Designing a minibinder for a YruB-family glutaredoxin-like protein

The starting design is a 93-residue minibinder that lays two helices, and the loop between them, against a glutaredoxin-like protein of the YruB family. Every structure and outcome here is a computational prediction, and none comes from an assay.

Target sequence, possibly one domain of the protein: MTESSVQNQASEISTVKVYSTPVCPYCQMAKDFLKKNNIAYQEIDVSKNEQSFQEMVQRSGQMGVPVLDVKGTIVVGFNRRAIAQLLDIQLDL

Starting binder: NPPGEIDRKELRMLVNMLDNLLNQIEFGIREKRDDVREHVVHNLEFFYKYSKDPRLKEILKALIERVKRAKSGGDIYLAVKAVRDALRKILNQ

This is the structural model for those sequences.
């Protein structure tokens, strides 16, 4: 028997977090943009976790969704240009 | 000190959220999205759910109804801007 616990397949540590709720249209647009560009992200549902909601509010200064944490920089709303710049994605027009 | 004074922390958060919503409405109009109303209502209702200030809740309720009845993205923008401008004046007092 083989028990290979390699060390980890360390779960990929996402450099992007998306604070969202399940029915938020622009939250879905932000997630779709990240997926299209092969960017891993952690989705944080702020409607189900008070600590996560308070974290979003403290970090963004407001209660609206989506809020993205892109490598430590907070982006409020779906701002495609800002997200692309922070991730070095070349936007095609 | 006056009783019934609006919670200034919540007021600041609401003004910040409305500022960001105006940018997101402009984005949605420019991109010809058909979900601008839904996005705005979702965020206003989310704030309404978590607000503890009864005066802000009344203002939010009225704005939500106005956005639900708006005929265009431009009318949504004007409704949100009118409330943001009014609340910003109160915040700066």
């Amino acid at each position: 028997m083989t028990e290979s616990s390699v060390q980890n397949q360390a779960s990929e540590i996402s450099t992007v977090k998306v604070y969202s709720t399940p029915v938020c249209p622009y939250c879905q647009m932000a997630k779709d943009f990240l997926k299209k560009n092969n960017i891993a992200y952690q989705e944080i549902d702020v409607s189900k976790n008070e600590q996560s909601f308070q974290e979003m509010v403290q970090r963004s200064g407001q209660m609206g969704v989506p809020v993205l944490d892109v490598k430590g920089t907070i982006v409020v709303g779906f701002n495609r240009r800002a997200i692309a710049q922070l991730l070095d994605i070349q936007l095609d027009l | 000190n006056p009783p019934g004074e609006i919670d200034r922390k919540e007021l600041r958060m609401l003004v910040n959220m409305l500022d960001n919503l105006l940018n997101q409405i402009e984005f949605g109009i420019r991109e010809k999205r058909d979900d601008v109303r839904e996005h705005v209502v979702h965020n206003l209702e989310f704030f309404y759910k978590y607000s503890k200030d009864p005066r802000l809740k009344e203002i939010l309720k009225a704005l939500i109804e106005r956005v639900k009845r708006a005929k265009s993205g431009g009318d949504i923008y004007l409704a949100v801007k009118a409330v943001r401008d009014a609340l910003r004046k109160i915040l700066n007092q």

On the binder's first helix, M13, N16 and M17 lie along target V57 and the loop from G61 to G64. Farther along, binder N20 meets target V76, Q24 and F27 gather around target Y26, and E31 forms a salt bridge with target R80. Binder R33, D35, E38 and H39 surround the target helix bearing P25, Y26 and M29. On the second helix, binder H42 hydrogen-bonds to target T21 and N43 to the backbone of target V65, while F46 and Y50 rest against target F53, and F47 against target M63.

Each step makes one or more swaps in the current lead, the best design up to that point, and is judged against it.

Step 1. Were the binder to take on G28W+H42T+F46W, the predicted result would be a large loss of binding. Beforehand, binder G28 grazes target Y26, H42 bonds to target T21, and F46 lies against target T21, V46, S47 and F53. The variant cannot be placed reliably on the target. Two tryptophans may crowd the interface, or threonine may fall short of histidine's partners, but the effects cannot be separated. The starting design stays.

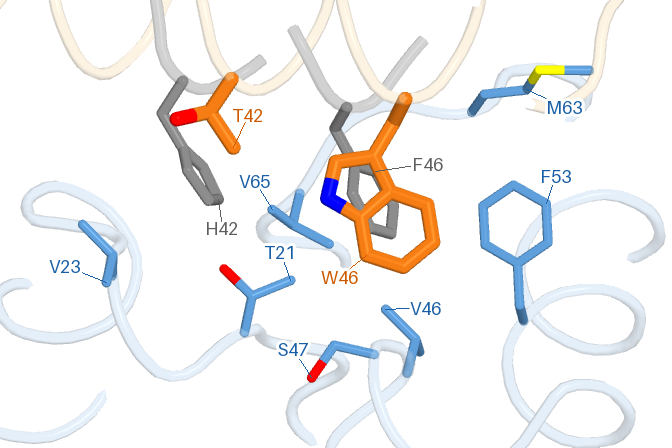
F46W and H42T near target T21, V23, F53 and V65, with old side chains in gray, new ones in orange and target residues in blue. Only one of the repeated predictions is pictured each time, with dashes for its possible hydrogen bonds; the text goes by what most predictions agree on, which may be fewer bonds.

Step 2. The R33M mutation is predicted to compromise affinity severely. Methionine keeps this loop position's contacts with target Y26 and M29 and adds F78. However, binder F27 loses Y26 and M29, and binder H39 loses target P25. The greasier side chain may be competing with its neighbors for the same surface. R33 stays.

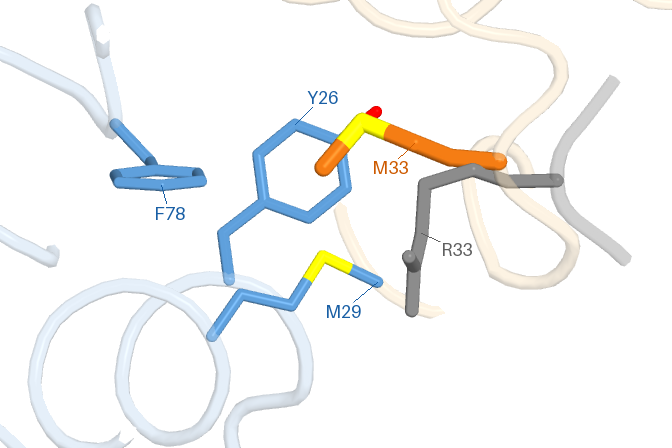
R33M beside target Y26, M29 and F78.

Step 3. For F46L, the computed change in binding is an increase. Leucine keeps target F53, gives up the ring's other contacts and reaches target V65, while binder Y50 gains a hydrogen bond to the backbone of target V46. A smaller hydrophobic side chain seems to let the second helix settle more comfortably. This variant becomes the current lead.

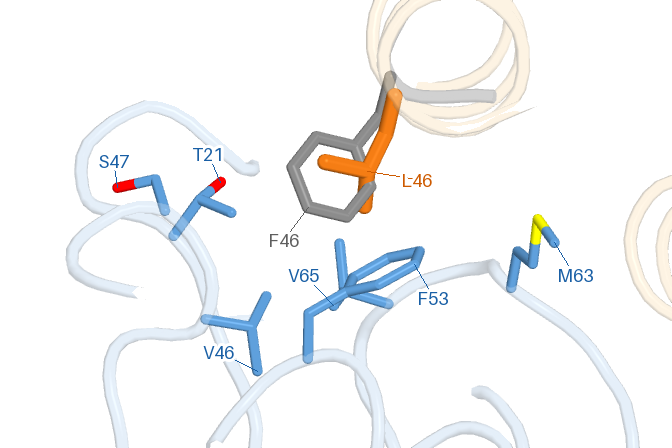
F46L among target T21, V46, F53 and V65.

Step 4. Set against the current lead, H39V is predicted to underperform. Valine touches target P25 and Y26 just as histidine does, but binder N43, one helical turn away, no longer nestles against target V65. The shorter, branched side chain may support the helix less well. H39 is kept.

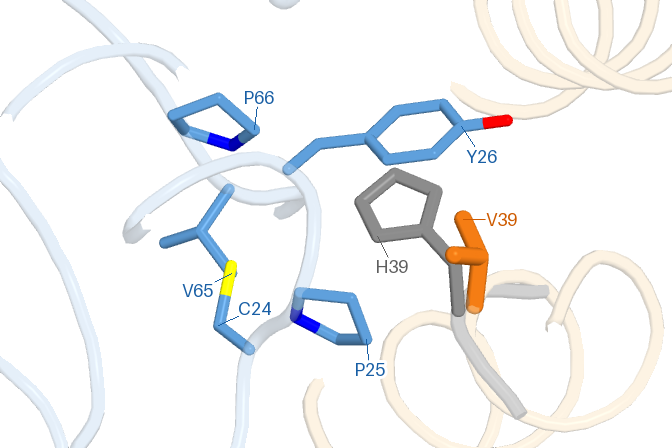
H39V near target P25, Y26 and V65.

Step 5. With M17T, the binder would be expected to bind better. Methionine leans on target G64, whereas threonine forms a hydrogen bond to the backbone of target M63. An exposed loop backbone offers polar partners, which plausibly suit a short hydroxyl side chain better than a long nonpolar one. M17T joins F46L in the current lead.

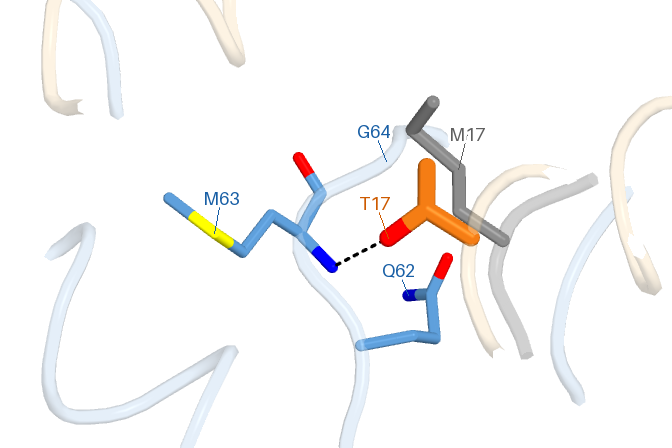
M17T beside target Q62, M63 and G64.

Step 6. The D35I+F47K+Y50V combination sharply reduces predicted affinity. Binder I35 adds target Y26 to its P25 contact, and K47 still touches target M63, though it brings a charge to a nonpolar neighbor. V50 keeps target F53 but loses tyrosine's backbone bond to V46 and its contact with E50. The binder's K49 also loses a backbone bond to target S47, and its K52 a salt bridge to target E50. This end of the helix appears to loosen, with no single swap clearly responsible. None is kept.

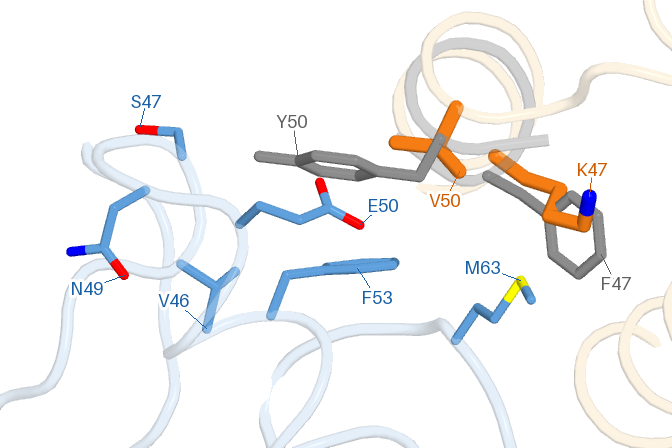
Y50V and F47K near target V46, E50, F53 and M63.

Step 7. The modelled effect of N43R on binding is a steep decrease. Binder N43 sits against target V65 and hydrogen-bonds to its backbone; with arginine, no dependable arrangement of the complex emerges. A long, charged side chain probably cannot reproduce the amide's close fit. N43 remains.

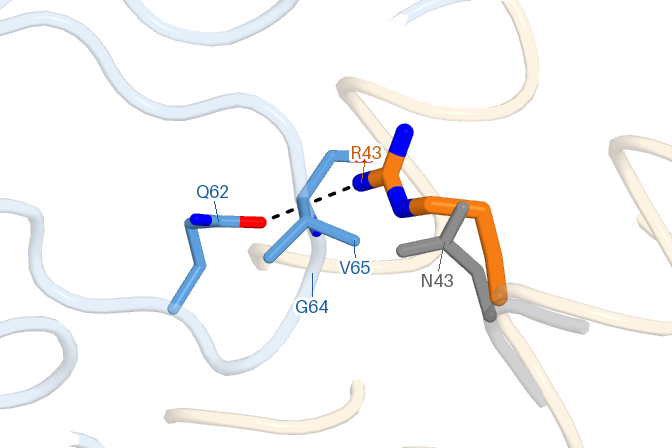
N43R near target Q62, G64 and V65.

Step 8. T17V+E31Q+D35E falls far behind the current lead in predicted binding. Valine lacks the hydroxyl with which binder T17 bonds to target M63, glutamine lacks the charge that pairs E31 with target R80, and glutamate lengthens the side chain beside target P25. The variant's position on the target is uncertain, so these remain possible causes only. All three are dropped.

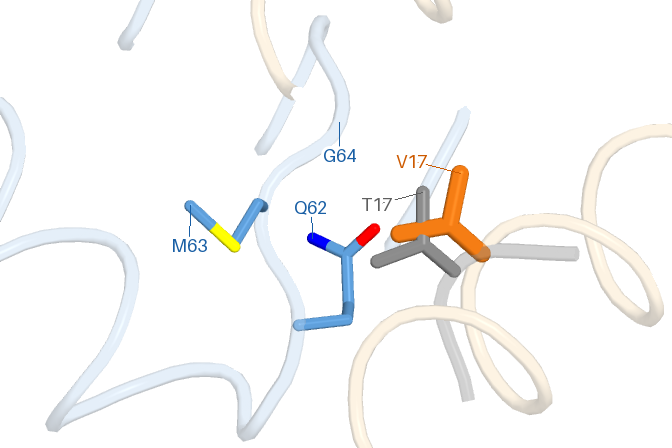
T17V beside target Q62, M63 and G64.

Step 9. Were the binder to carry E26R, binding would be expected to stay about the same. Neither glutamate nor arginine at this first-helix position makes a lasting contact with the target, which likely explains why a charge reversal matters so little. The current lead is unchanged.

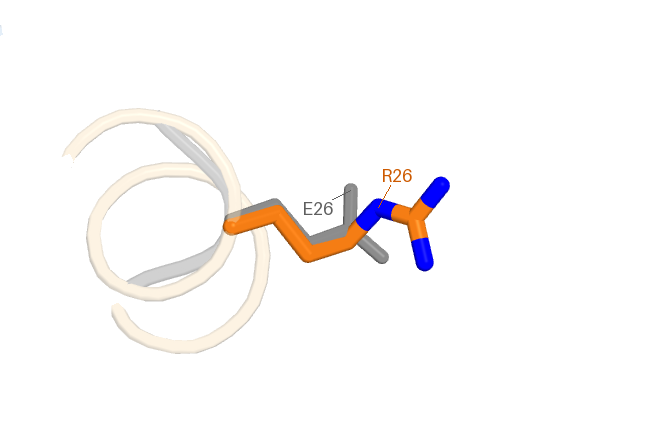
E26R on the binder, with no target residue close enough to be drawn.

Step 10. The L46K mutation is predicted to weaken affinity greatly. In the current lead, leucine touches target T21, F53 and V65; lysine retains only F53. Binder K49 and Y50 lose their bonds to the target backbone, and H39 slips off target P25. A charge is probably costly in this largely nonpolar spot. L46 stays.

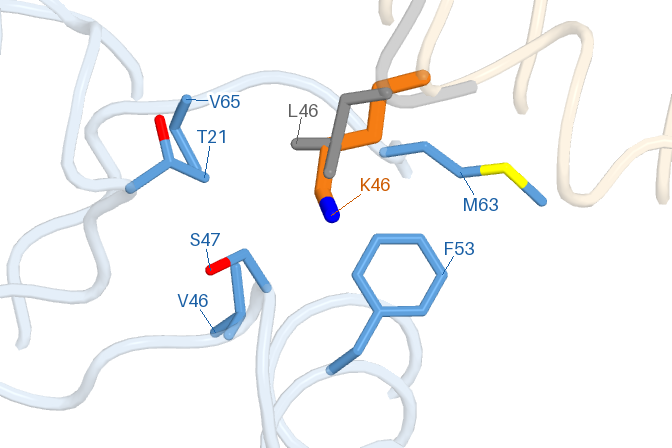
L46K among target T21, F53, M63 and V65.

Step 11. For F27M, the computed change in binding is negligible. Phenylalanine spans target Y26, M29 and F78, while methionine reaches only Y26, and binder H42 loses target V23. The thinner set of contacts does not explain the even outcome. The current lead keeps F27.

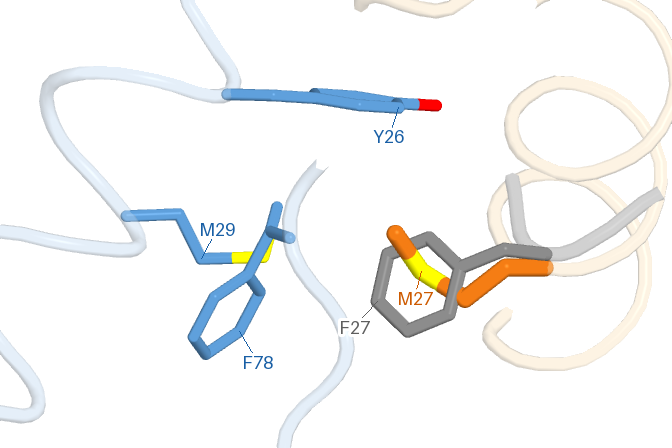
F27M beside target Y26, M29 and F78.

Step 12. Compared with the current lead, T17Y+N20D+N43S is predicted to do far worse. The swaps alter both residues that bond to the backbone of target M63 and V65, and they put a negative charge where binder N20 meets the nonpolar target V76. No trustworthy bound structure results, and any of the three could be to blame. The set is discarded.

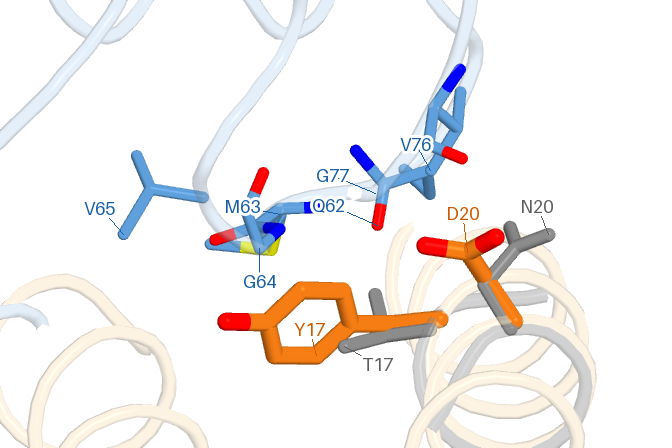
T17Y and N20D, with the variant laid onto the earlier design's pose, near target M63, G64, V65 and V76.

Step 13. Should the binder adopt M13L+E26R+Y50H, the predicted result would be improved binding. Binder L13 keeps target V57 and G61 but lets go of M63. H50 stays against target F53 and trades tyrosine's backbone bond to V46 for a hydrogen bond to target E50, a natural partner for histidine. Some contacts with target T21, V23 and S47 disappear. R26 still stands clear of the target and makes little difference alone, so the gain probably comes from M13L, Y50H or both. All three enter the current lead.

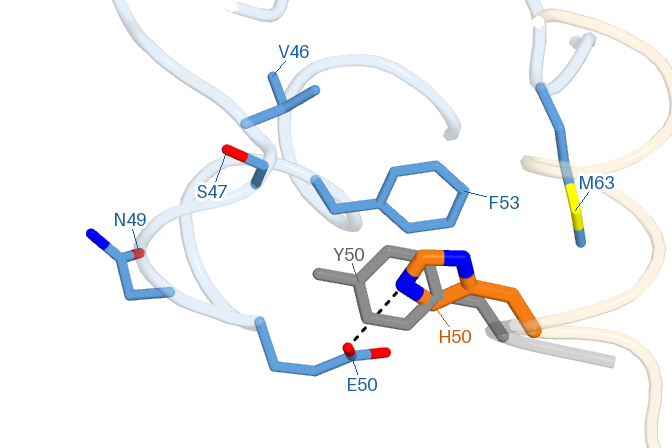
Y50H near target V46, E50 and F53.

Step 14. The L13F+N20T+N43I combination cuts predicted affinity heavily. Binder F13 and T20 touch the same target residues as their predecessors. I43 lies against target G64 and V65, but its side chain cannot form the backbone hydrogen bond. Binder Q24 also loses target G77, and F27 loses target F78. The missing bond is a plausible cause, though this step does not isolate it. Nothing is carried forward.

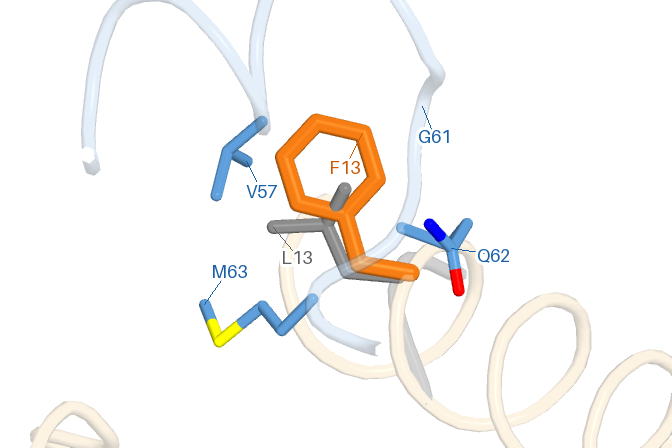
L13F near target V57, G61 and M63.

Step 15. The modelled change in binding for N43H is a large decrease. Histidine can form hydrogen bonds, yet here it makes none to target V65 and only brushes that residue and G64. Binder Q24, F27 and R33 lose target G77, F78 and M29, respectively. Polarity alone seems insufficient, with asparagine's size and geometry mattering too. N43 is retained.

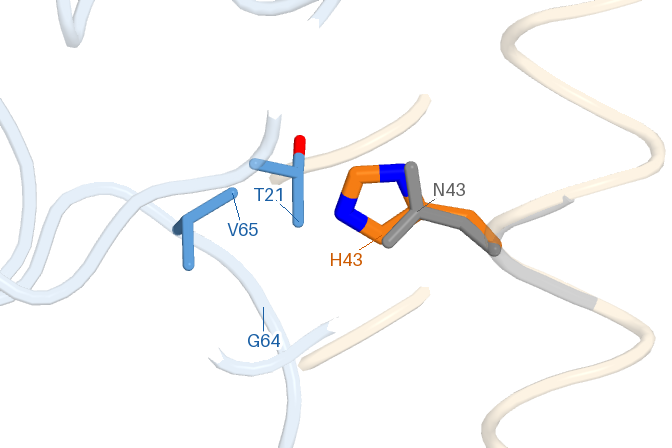
N43H, with the old binder laid onto the new pose, near target T21, G64 and V65.

Step 16. L46I roughly matches the current lead in predicted binding. Isoleucine holds target F53 but loses V65, while binder H50 picks up target M63. The site apparently accepts either of these medium-sized aliphatic side chains. With no clear gain, L46 stays.

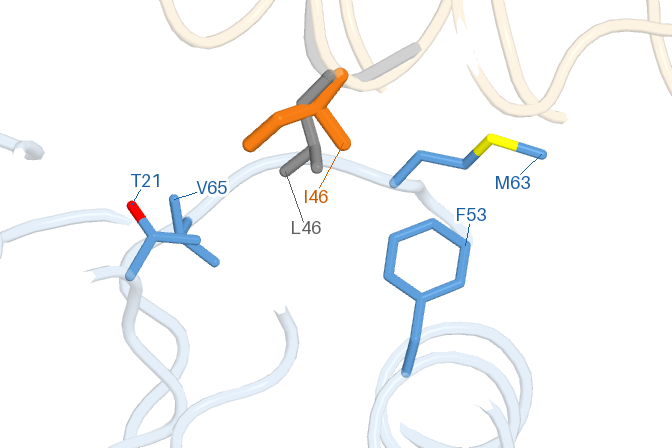
L46I among target T21, F53, M63 and V65.

Step 17. If the binder took on F27Y, little change in binding would be expected. Tyrosine keeps target M29 and F78 but loses Y26, which binder R33 now touches. The added hydroxyl finds no hydrogen bond on the target, consistent with the lack of benefit. F27 stays.

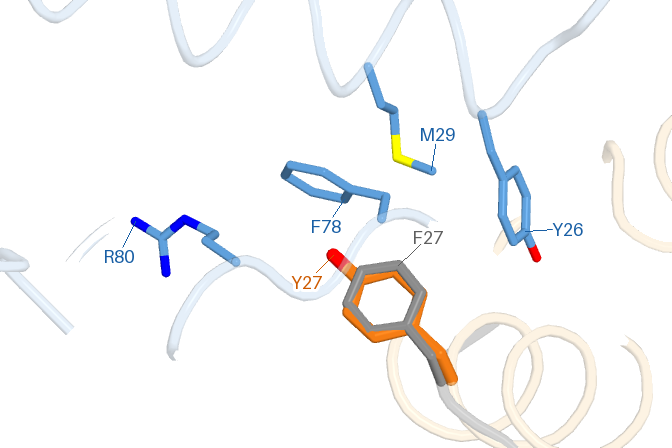
F27Y near target Y26, M29, F78 and R80.

The best design overall is the one from step 13, carrying M13L+M17T+E26R+F46L+Y50H. It is predicted to bind far better than the start, and its interface is modelled with confidence.

Final binder: NPPGEIDRKELRLLVNTLDNLLNQIRFGIREKRDDVREHVVHNLELFYKHSKDPRLKEILKALIERVKRAKSGGDIYLAVKAVRDALRKILNQ

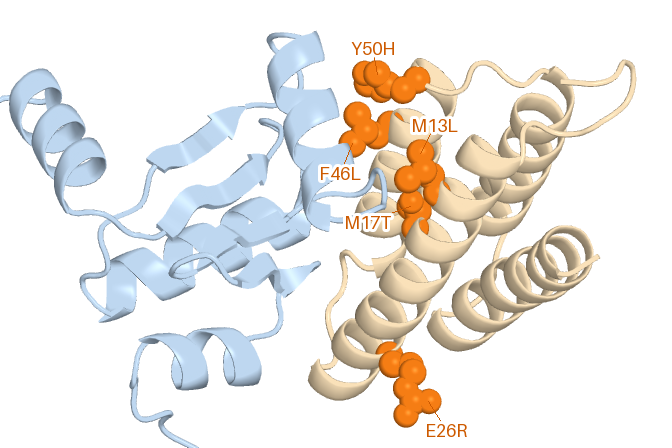
The whole final complex, with the target in pale blue, the binder in pale orange and side chains that differ from the start as orange spheres.

What does this target want from a binder? The predictions favor compact polar side chains along the backbone of its G61 to V65 loop, supplied by binder N16, T17 and N43. Threonine improves on methionine at 17, and every variant that replaces N43 fares far worse. Beside target F53 and V65, they favor leucine or isoleucine at binder position 46 over phenylalanine or, especially, lysine. Binder L13 against target V57 and H50 bonded to target E50 belong to the favored design, although their benefit appears only as part of a set.

Around target P25, Y26 and M29, the predictions favor keeping binder R33 and H39, while position 27 accepts phenylalanine, tyrosine or methionine. Binder position 26 takes either charge. The H42 bond to target T21, the E31 salt bridge to target R80 and the F47 contact with target M63 persist in the final design, but none is tested alone. The changes to avoid are a bulkier side chain at 43, a positive charge at 46, and nonpolar swaps such as R33M and H39V, which keep their own contacts while their neighbors lose theirs.